Changing a nanobody against an NTR domain-containing protein

The target was an NTR domain-containing protein from Euteleostomi.

Target sequence: MFPSPVLAGTVITTVTRGGSLHATVSIINIYKEGNLAIQQAGKNMSAKVIVVCKQCPLLRRGLNYIIMGQVGEDGRGKIMPNSFIMMFKTKNQKLLNVLKNKQC

Starting nanobody, numbered sequentially rather than by an antibody scheme: EVQLVESGGGLVQPGRSLTLSCAASGFTVSTYAMGWYRQAPGKQRELVAAIFLDLTNYADSVKGRFTISRDNAKNSIYLQMNSLRPEDTALYYCARIDLDKGYRGPNYWGQGTQVTVSS

Predicted complex (target, then binder):
């Protein structure tokens, strides 16, 4: 199992294929990168994430999430039933700065 | 040492309510993401509700029926479960979610409290 990413990002696209939801996530912050493949164009960073089951936590287009998932061998993020996903609004973004300073 | 102790489970009829409690020791609940998970027989453990700072989130299957809350003075979190359905039957776990350590968390779980919803 690869190290798990912890990131905050905005879901910009979703496509359902083969029973899985494939999302592209525009990255706001990375708190743990792990082996997640990050696509970078200038200052813009994104990652591909797959929601692997219908009963897994869902990612909805246009919403912001804190995501703690797995990374597949292809570098894409994977969301499992036990993955942590928390939606937040833009007004809450500064509250997430505690994640950068939490070292306990 | 970190300990999490769940209570409040039981056998209830559909449509009724229960409140689950999770008393934490060894750390301060307000400084961590905390969650309620459940595991029904033959299924994987799934996230039901989470609380972090002023943020809460819920599985789609429980939105509008369940409410997570935190009482910092008692160092505890709660899950108010209303309009219970037979499919809510599961062993419910309190967990600390260590966002600074990544996916390998939560490393801290309670023993679980059984909720059974049947006629």
């Amino acid at each position: 199992m690869f190290p798990s990413p912890v990131l905050a990002g905005t879901v910009i696209t979703t496509v359902t294929r083969g029973g899985s939801l494939h999302a592209t996530v525009s990255i706001i912050n990375i708190y743990k990168e792990g082996n997640l493949a990050i696509q970078q164009a200038g200052k813009n960073m994104s990652a591909k994430v797959i929601v692997v089951c219908k009963q897994c936590p869902l990612l909805r287009r246009g919403l912001n999430y804190i995501i703690m998932g797995q990374v597949g061998e292809d570098g894409r993020g994977k969301i499992m039933p036990n993955s942590f996903i928390m939606m937040f609004k833009t007004k809450n973004q500064k509250l997430l700065n505690v994640l950068k300073n939490k070292q306990c | 040492e970190v300990q999490l102790v769940e209570s409040g489970g039981g056998l209830v009829q559909p449509g009724r309510s229960l409140t689950l409690s999770c008393a934490a020791s060894g750390f301060t609940v307000s400084t961590y993401a905390m969650g309620w998970y459940r595991q029904a027989p033959g299924k994987q453990r799934e996230l039901v509700a989470a609380i972090f700072l002023d943020l809460t989130n819920y599985a789609d299957s429980v939105k509008g029926r369940f409410t997570i809350s935190r009482d910092n003075a008692k160092n505890s979190i709660y899950l108010q479960m209303n309009s219970l359905r037979p499919e809510d039957t599961a062993l419910y776990y309190c967990a600390r979610i260590d966002l600074d350590k990544g996916y390998r968390g939560p490393n801290y779980w309670g023993q679980g409290t059984q909720v059974t919803v049947s006629s």

Every structure and effect here came from computational prediction of the interface, and none was measured.

Round 1 changed the binder's threonine 31 to tryptophan, tyrosine 32 to aspartate and leucine 53 to tryptophan. In CDR1, Thr31's backbone had hydrogen-bonded to target Lys102, which Tyr32 grazed, while Leu53 in CDR2 had rested on target Leu95 and Val98. Checked in silico, the combination looked like a downgrade. The model could not place it reliably, leaving the cause unclear.

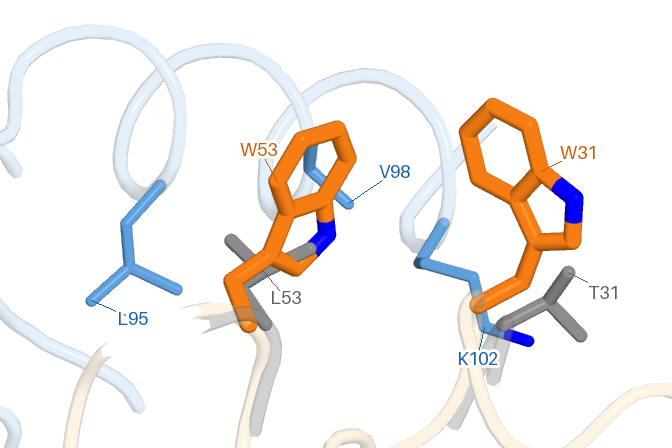
Leucine 53 to tryptophan and threonine 31 to tryptophan, with old side chains gray, new ones orange, and target Leu95, Val98 and Lys102 blue. Here and below, any dashes link polar atoms that lie close in one sampled model; the text follows the consensus of the predictions, so the two can differ.

Round 2 tried leucine 53 to tryptophan, leucine 55 to isoleucine and tyrosine 103 to histidine. Near Leu53's helical contacts, Leu55 had touched target Met86, Phe88 and Asn92; Tyr103 in CDR3 had met target Met1. Predicted binding afterward was weaker. No dependable pose emerged. Both rounds included Trp53, which may have been too bulky, but it was never tested alone.

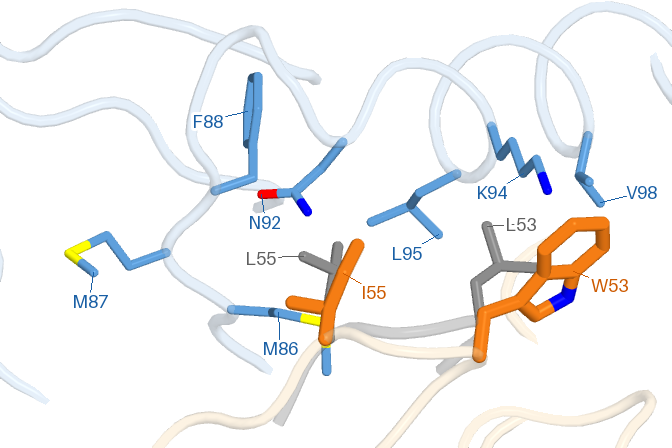
Leucine 55 to isoleucine and leucine 53 to tryptophan, near target Met86, Phe88, Asn92 and Leu95.

Round 3 changed asparagine 107 to phenylalanine, at a CDR3 position with no consistent target contact. For predicted binding, this was beneficial, and the variant became the incumbent. The new ring lay against target Met68, probably covering a hydrophobic side chain that the small, polar asparagine had left exposed.

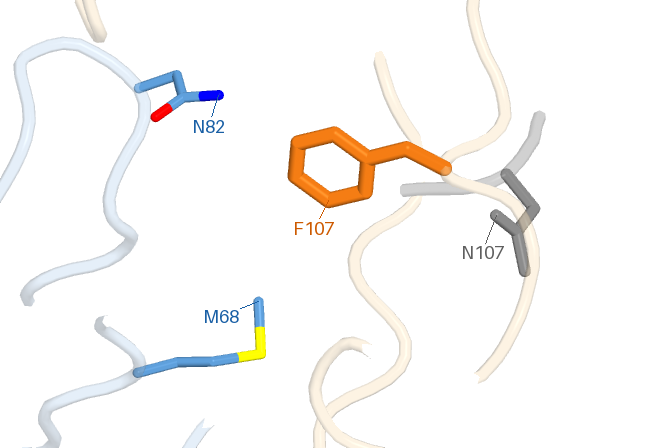
Asparagine 107 to phenylalanine, with target Met68 and Asn82.

Round 4 changed alanine 33 to leucine in CDR1, where the methyl group had sat against target Phe84. The computational check showed a large downgrade. There was no reliable pose to inspect, but a plausible reading was that the target's ring left too little room for leucine.

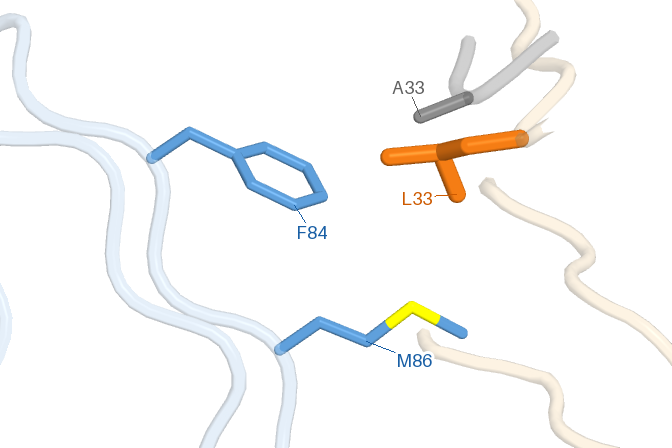
Alanine 33 to leucine, with target Phe84 and Met86.

Round 5 combined isoleucine 51 to methionine, leucine 55 to valine and arginine 104 to tryptophan. Ile51 and Arg104 had only brushed target Met86 and Pro3, respectively, while Leu55 had lain against target Met86, Phe88 and Asn92. Modelled binding was weaker than the incumbent's. Val55 traded target Phe88 for Leu95, Met51 stayed peripheral, and binder Ile97 lost a contact with target Met68. New contacts from Trp104 to target Phe2 and from Leu53 to target Lys94 apparently did not compensate.

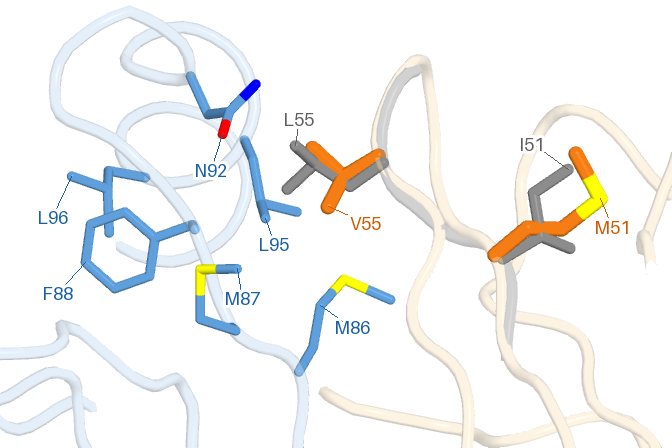
Leucine 55 to valine and isoleucine 51 to methionine, near target Met86, Phe88, Asn92 and Leu95.

Round 6 changed leucine 99 to isoleucine. This CDR3 leucine had nestled among target Val6, Met68, Phe84 and the target's own Leu99. The swap was predicted to harm binding. Isoleucine kept the other partners but lost Met68, suggesting that branching nearer the backbone spoiled the fit despite equal size and similar hydrophobicity.

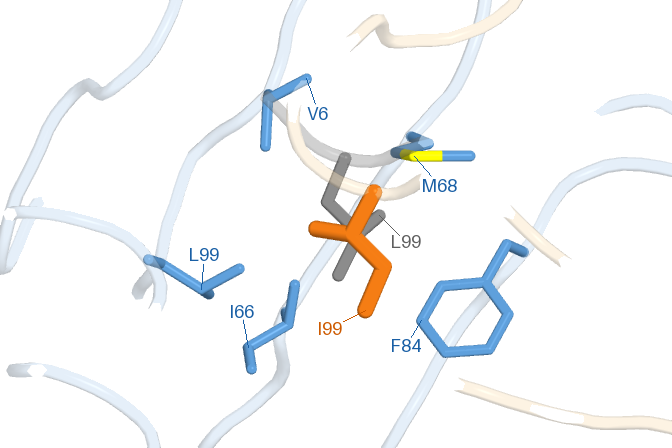
Leucine 99 to isoleucine, among target Val6, Ile66, Met68, Phe84 and Leu99.

Round 7 changed isoleucine 97 to glutamine, also in CDR3, where isoleucine had contacted target Met68 and Phe84. In silico, this looked like a major downgrade. The complex could not be modelled with confidence. Burying an amide against those nonpolar side chains would probably cost hydrogen bonds to water without replacing them.

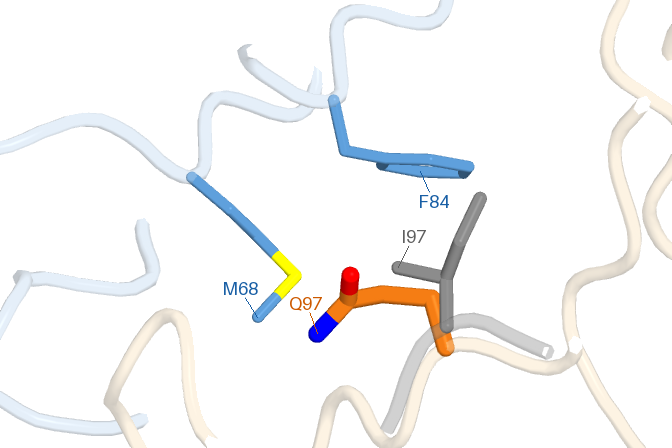
Isoleucine 97 to glutamine, with target Met68 and Phe84.

Round 8 returned to the methyl beside target Phe84, changing alanine 33 to valine. Expected binding afterward was much weaker. No trustworthy pose resulted. Valine is smaller than leucine, but its branch next to the backbone may still have crowded the ring.

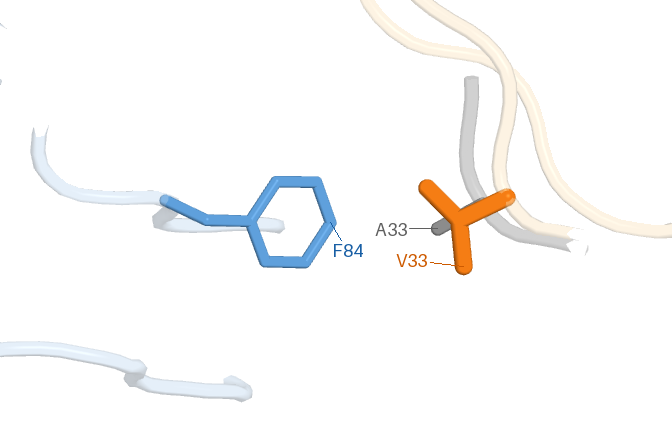
Alanine 33 to valine, beside target Phe84.

Round 9 tried alanine 33 to threonine at that same contact with target Phe84. For computed binding, this was very harmful. Placement was again uncertain. With polar and nonpolar replacements faring alike, size seemed the likeliest problem.

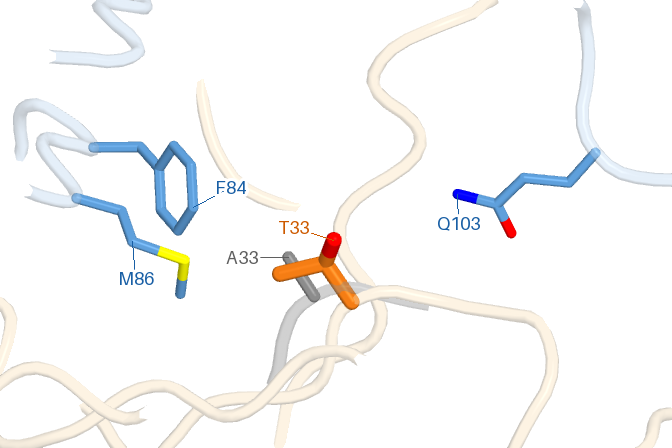
Alanine 33 to threonine, with target Phe84, Met86 and Gln103.

Round 10 tested isoleucine 51 to methionine alone, at a CDR2 position that had skimmed target Met86. The prediction pointed to a downgrade. Methionine made no better contact, and binder Leu55 lost target Phe88. Ile51 may therefore have mattered indirectly, by holding the loop in position.

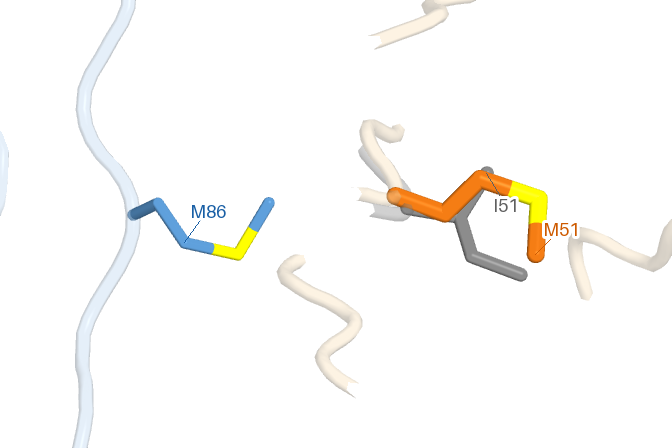
Isoleucine 51 to methionine, near target Met86.

Round 11 changed aspartate 54 to glutamate, asparagine 57 to histidine and arginine 104 to glycine. Asp54 had grazed target Asn92 and Leu95, Asn57 had rested on target Met86, and Arg104 had just reached target Pro3. Predicted binding was much stronger, and this became the incumbent, retaining Phe107.

The longer Glu54 leaned on target Leu95, His57 spanned target Ile85 and Met86, and Gly104 lightly touched several target residues, including Met68, Asn82 and Ser83. The framework engaged too: Tyr37 hydrogen-bonded to the backbone of target Ser83, Arg45 made a backbone-to-backbone hydrogen bond with target Asn82, and Leu47 reached target Pro57. Binder Lys63 no longer sat near the similarly charged target Arg60, although Phe107 lost target Met68. Removing the bulky arginine may have allowed a closer approach, but the changes' individual contributions were not separated.

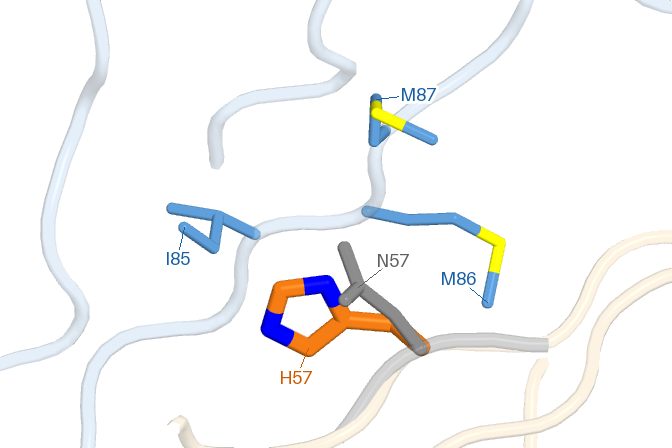
Asparagine 57 to histidine, with target Ile85, Met86 and Met87.

Round 12 combined alanine 33 to leucine, histidine 57 to asparagine and leucine 99 to isoleucine. Ala33 had touched target Phe84, His57 target Ile85 and Met86, and binder Leu99 its earlier partners plus target Ile66. For modelled binding, the set was severely harmful. It gave no reliable pose. The changes at 33 and 99 had each hurt before, so this said little about histidine itself.

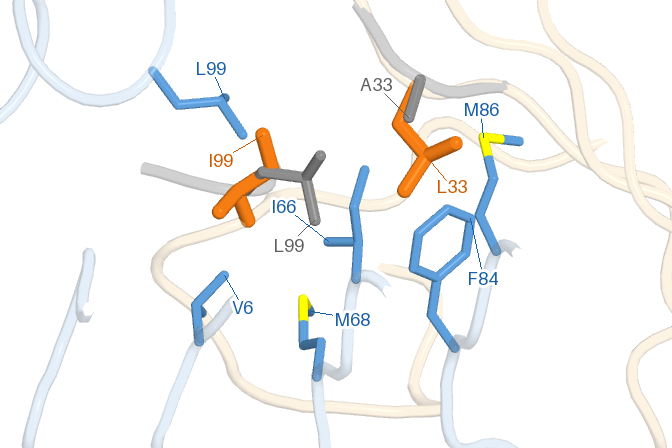
Leucine 99 to isoleucine and alanine 33 to leucine, laid onto the earlier design's pose near target Met68, Phe84 and Met86.

Round 13 changed threonine 31 to aspartate, threonine 56 to isoleucine and isoleucine 97 to valine. The threonines had brushed target Lys102 and Met86, respectively, and Ile97 had pressed against target Met68 and Phe84. Checked computationally, this looked like a downgrade. All three positions kept their partners, so local contacts did not explain it. Elsewhere, Tyr37 lost its hydrogen bonds to the backbone of target Asn82 and Ser83, and Leu47 lost target Pro57. That perhaps outweighed Glu46 reaching target Pro81 and new backbone hydrogen bonds from Gly102 and Gly104 to target Ser4.

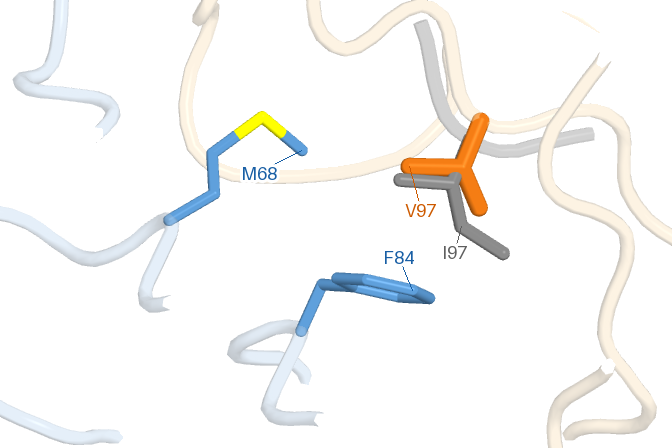
Isoleucine 97 to valine, with target Met68 and Phe84.

Round 14 isolated threonine 56 to isoleucine, at the fringe of target Met86. Predicted binding was about the same, and the incumbent stayed. Isoleucine also made only glancing contact, which suggested that the previous round's loss involved Asp31, Val97 or the combination.

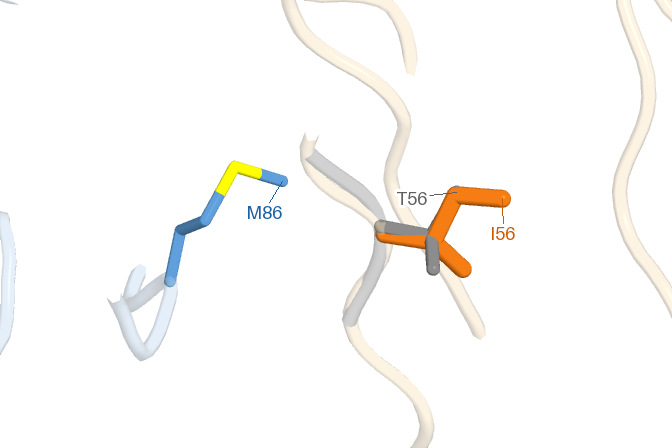
Threonine 56 to isoleucine, near target Met86.

Round 15 tried threonine 31 to aspartate, leucine 99 to isoleucine and tyrosine 103 to arginine. Thr31 had grazed target Lys102, binder Leu99 had occupied its hydrophobic patch, and Tyr103 had skimmed target Met1, Ser4 and Met68. The set was predicted to be very harmful to binding. Asp31 had no lasting contact, Ile99 lost target Val6 and Ile66, and Arg103 brushed target Ser4 and Lys32, possibly meeting charge repulsion from the lysine. Binder Phe52 also lost target Ile66, while Phe107 regained target Met68.

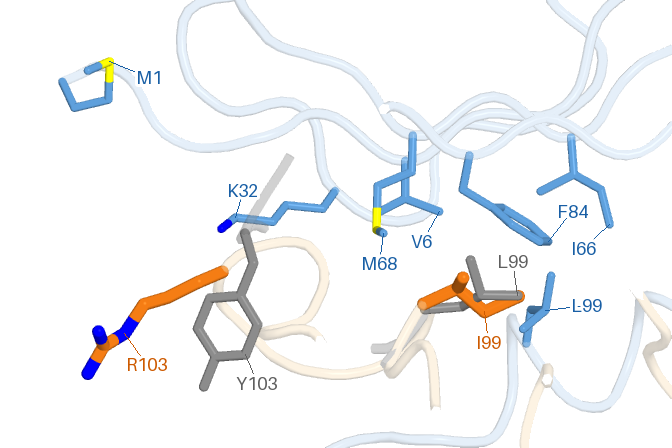
Leucine 99 to isoleucine and tyrosine 103 to arginine, near target Met1, Val6, Lys32, Ile66 and Met68.

Round 16 applied leucine 99 to isoleucine alone to the incumbent, whose leucine had contacted target Val6, Ile66, Met68, Phe84 and Leu99. In silico, it looked like a large downgrade. Ile99 again lost target Val6 and Ile66, Phe52 lost target Ile66, and Tyr37 lost its hydrogen bond to target Ser83. This change could thus have accounted for round 15 by itself. It cost more than in round 6, perhaps because a snugger interface tolerated the altered branching less well.

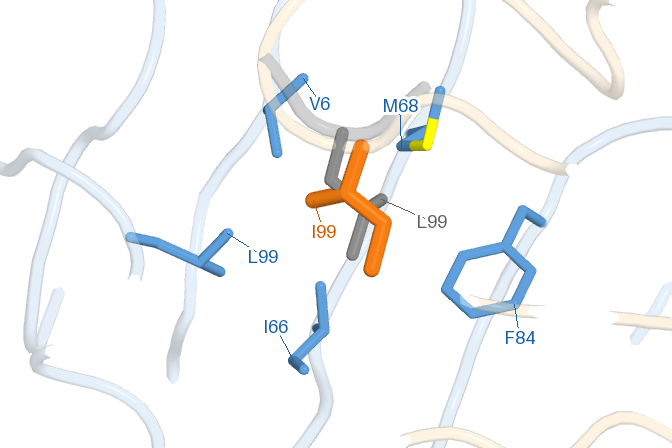
Leucine 99 to isoleucine, with target Val6, Ile66, Met68, Phe84 and Leu99.

The best design was the one from round 11, carrying aspartate 54 to glutamate, asparagine 57 to histidine, arginine 104 to glycine and asparagine 107 to phenylalanine. It was predicted to bind far better than the start, with moderate confidence in the modelled interface.

Final sequence: EVQLVESGGGLVQPGRSLTLSCAASGFTVSTYAMGWYRQAPGKQRELVAAIFLELTHYADSVKGRFTISRDNAKNSIYLQMNSLRPEDTALYYCARIDLDKGYGGPFYWGQGTQVTVSS

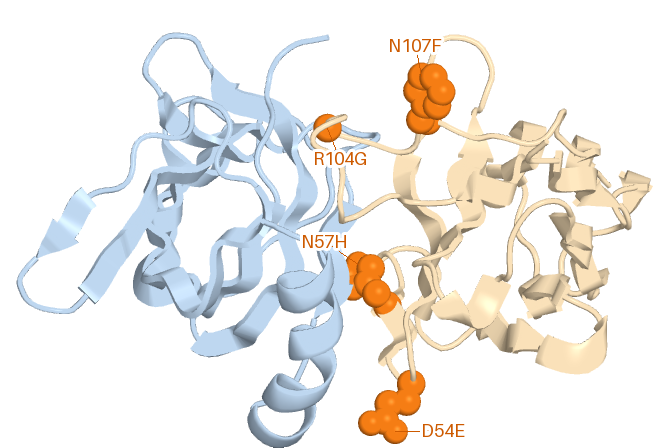
The whole final complex, with the target pale blue, the binder pale orange and side chains that differ from the start as orange spheres.

Overall, the predictions favored a close hydrophobic fit around target Met68, Phe84 and Met86. On the binder, that meant a tiny alanine at 33, a nonpolar isoleucine at 97 and leucine rather than isoleucine at 99, supported by Ala50, Phe52 and Leu55, with Ile51 retained. They also favored Glu54, His57 and Gly104 as a set, and Phe107 when it was introduced, although its contact did not persist. Around this core, the best model had framework hydrogen bonds to the target backbone from Pro81 to Ser83, and a salt bridge from binder Asp60 to target Arg60. The predictions argued against enlarging position 33, putting an amide at 97, or assuming that one hydrophobic side chain could stand in for another.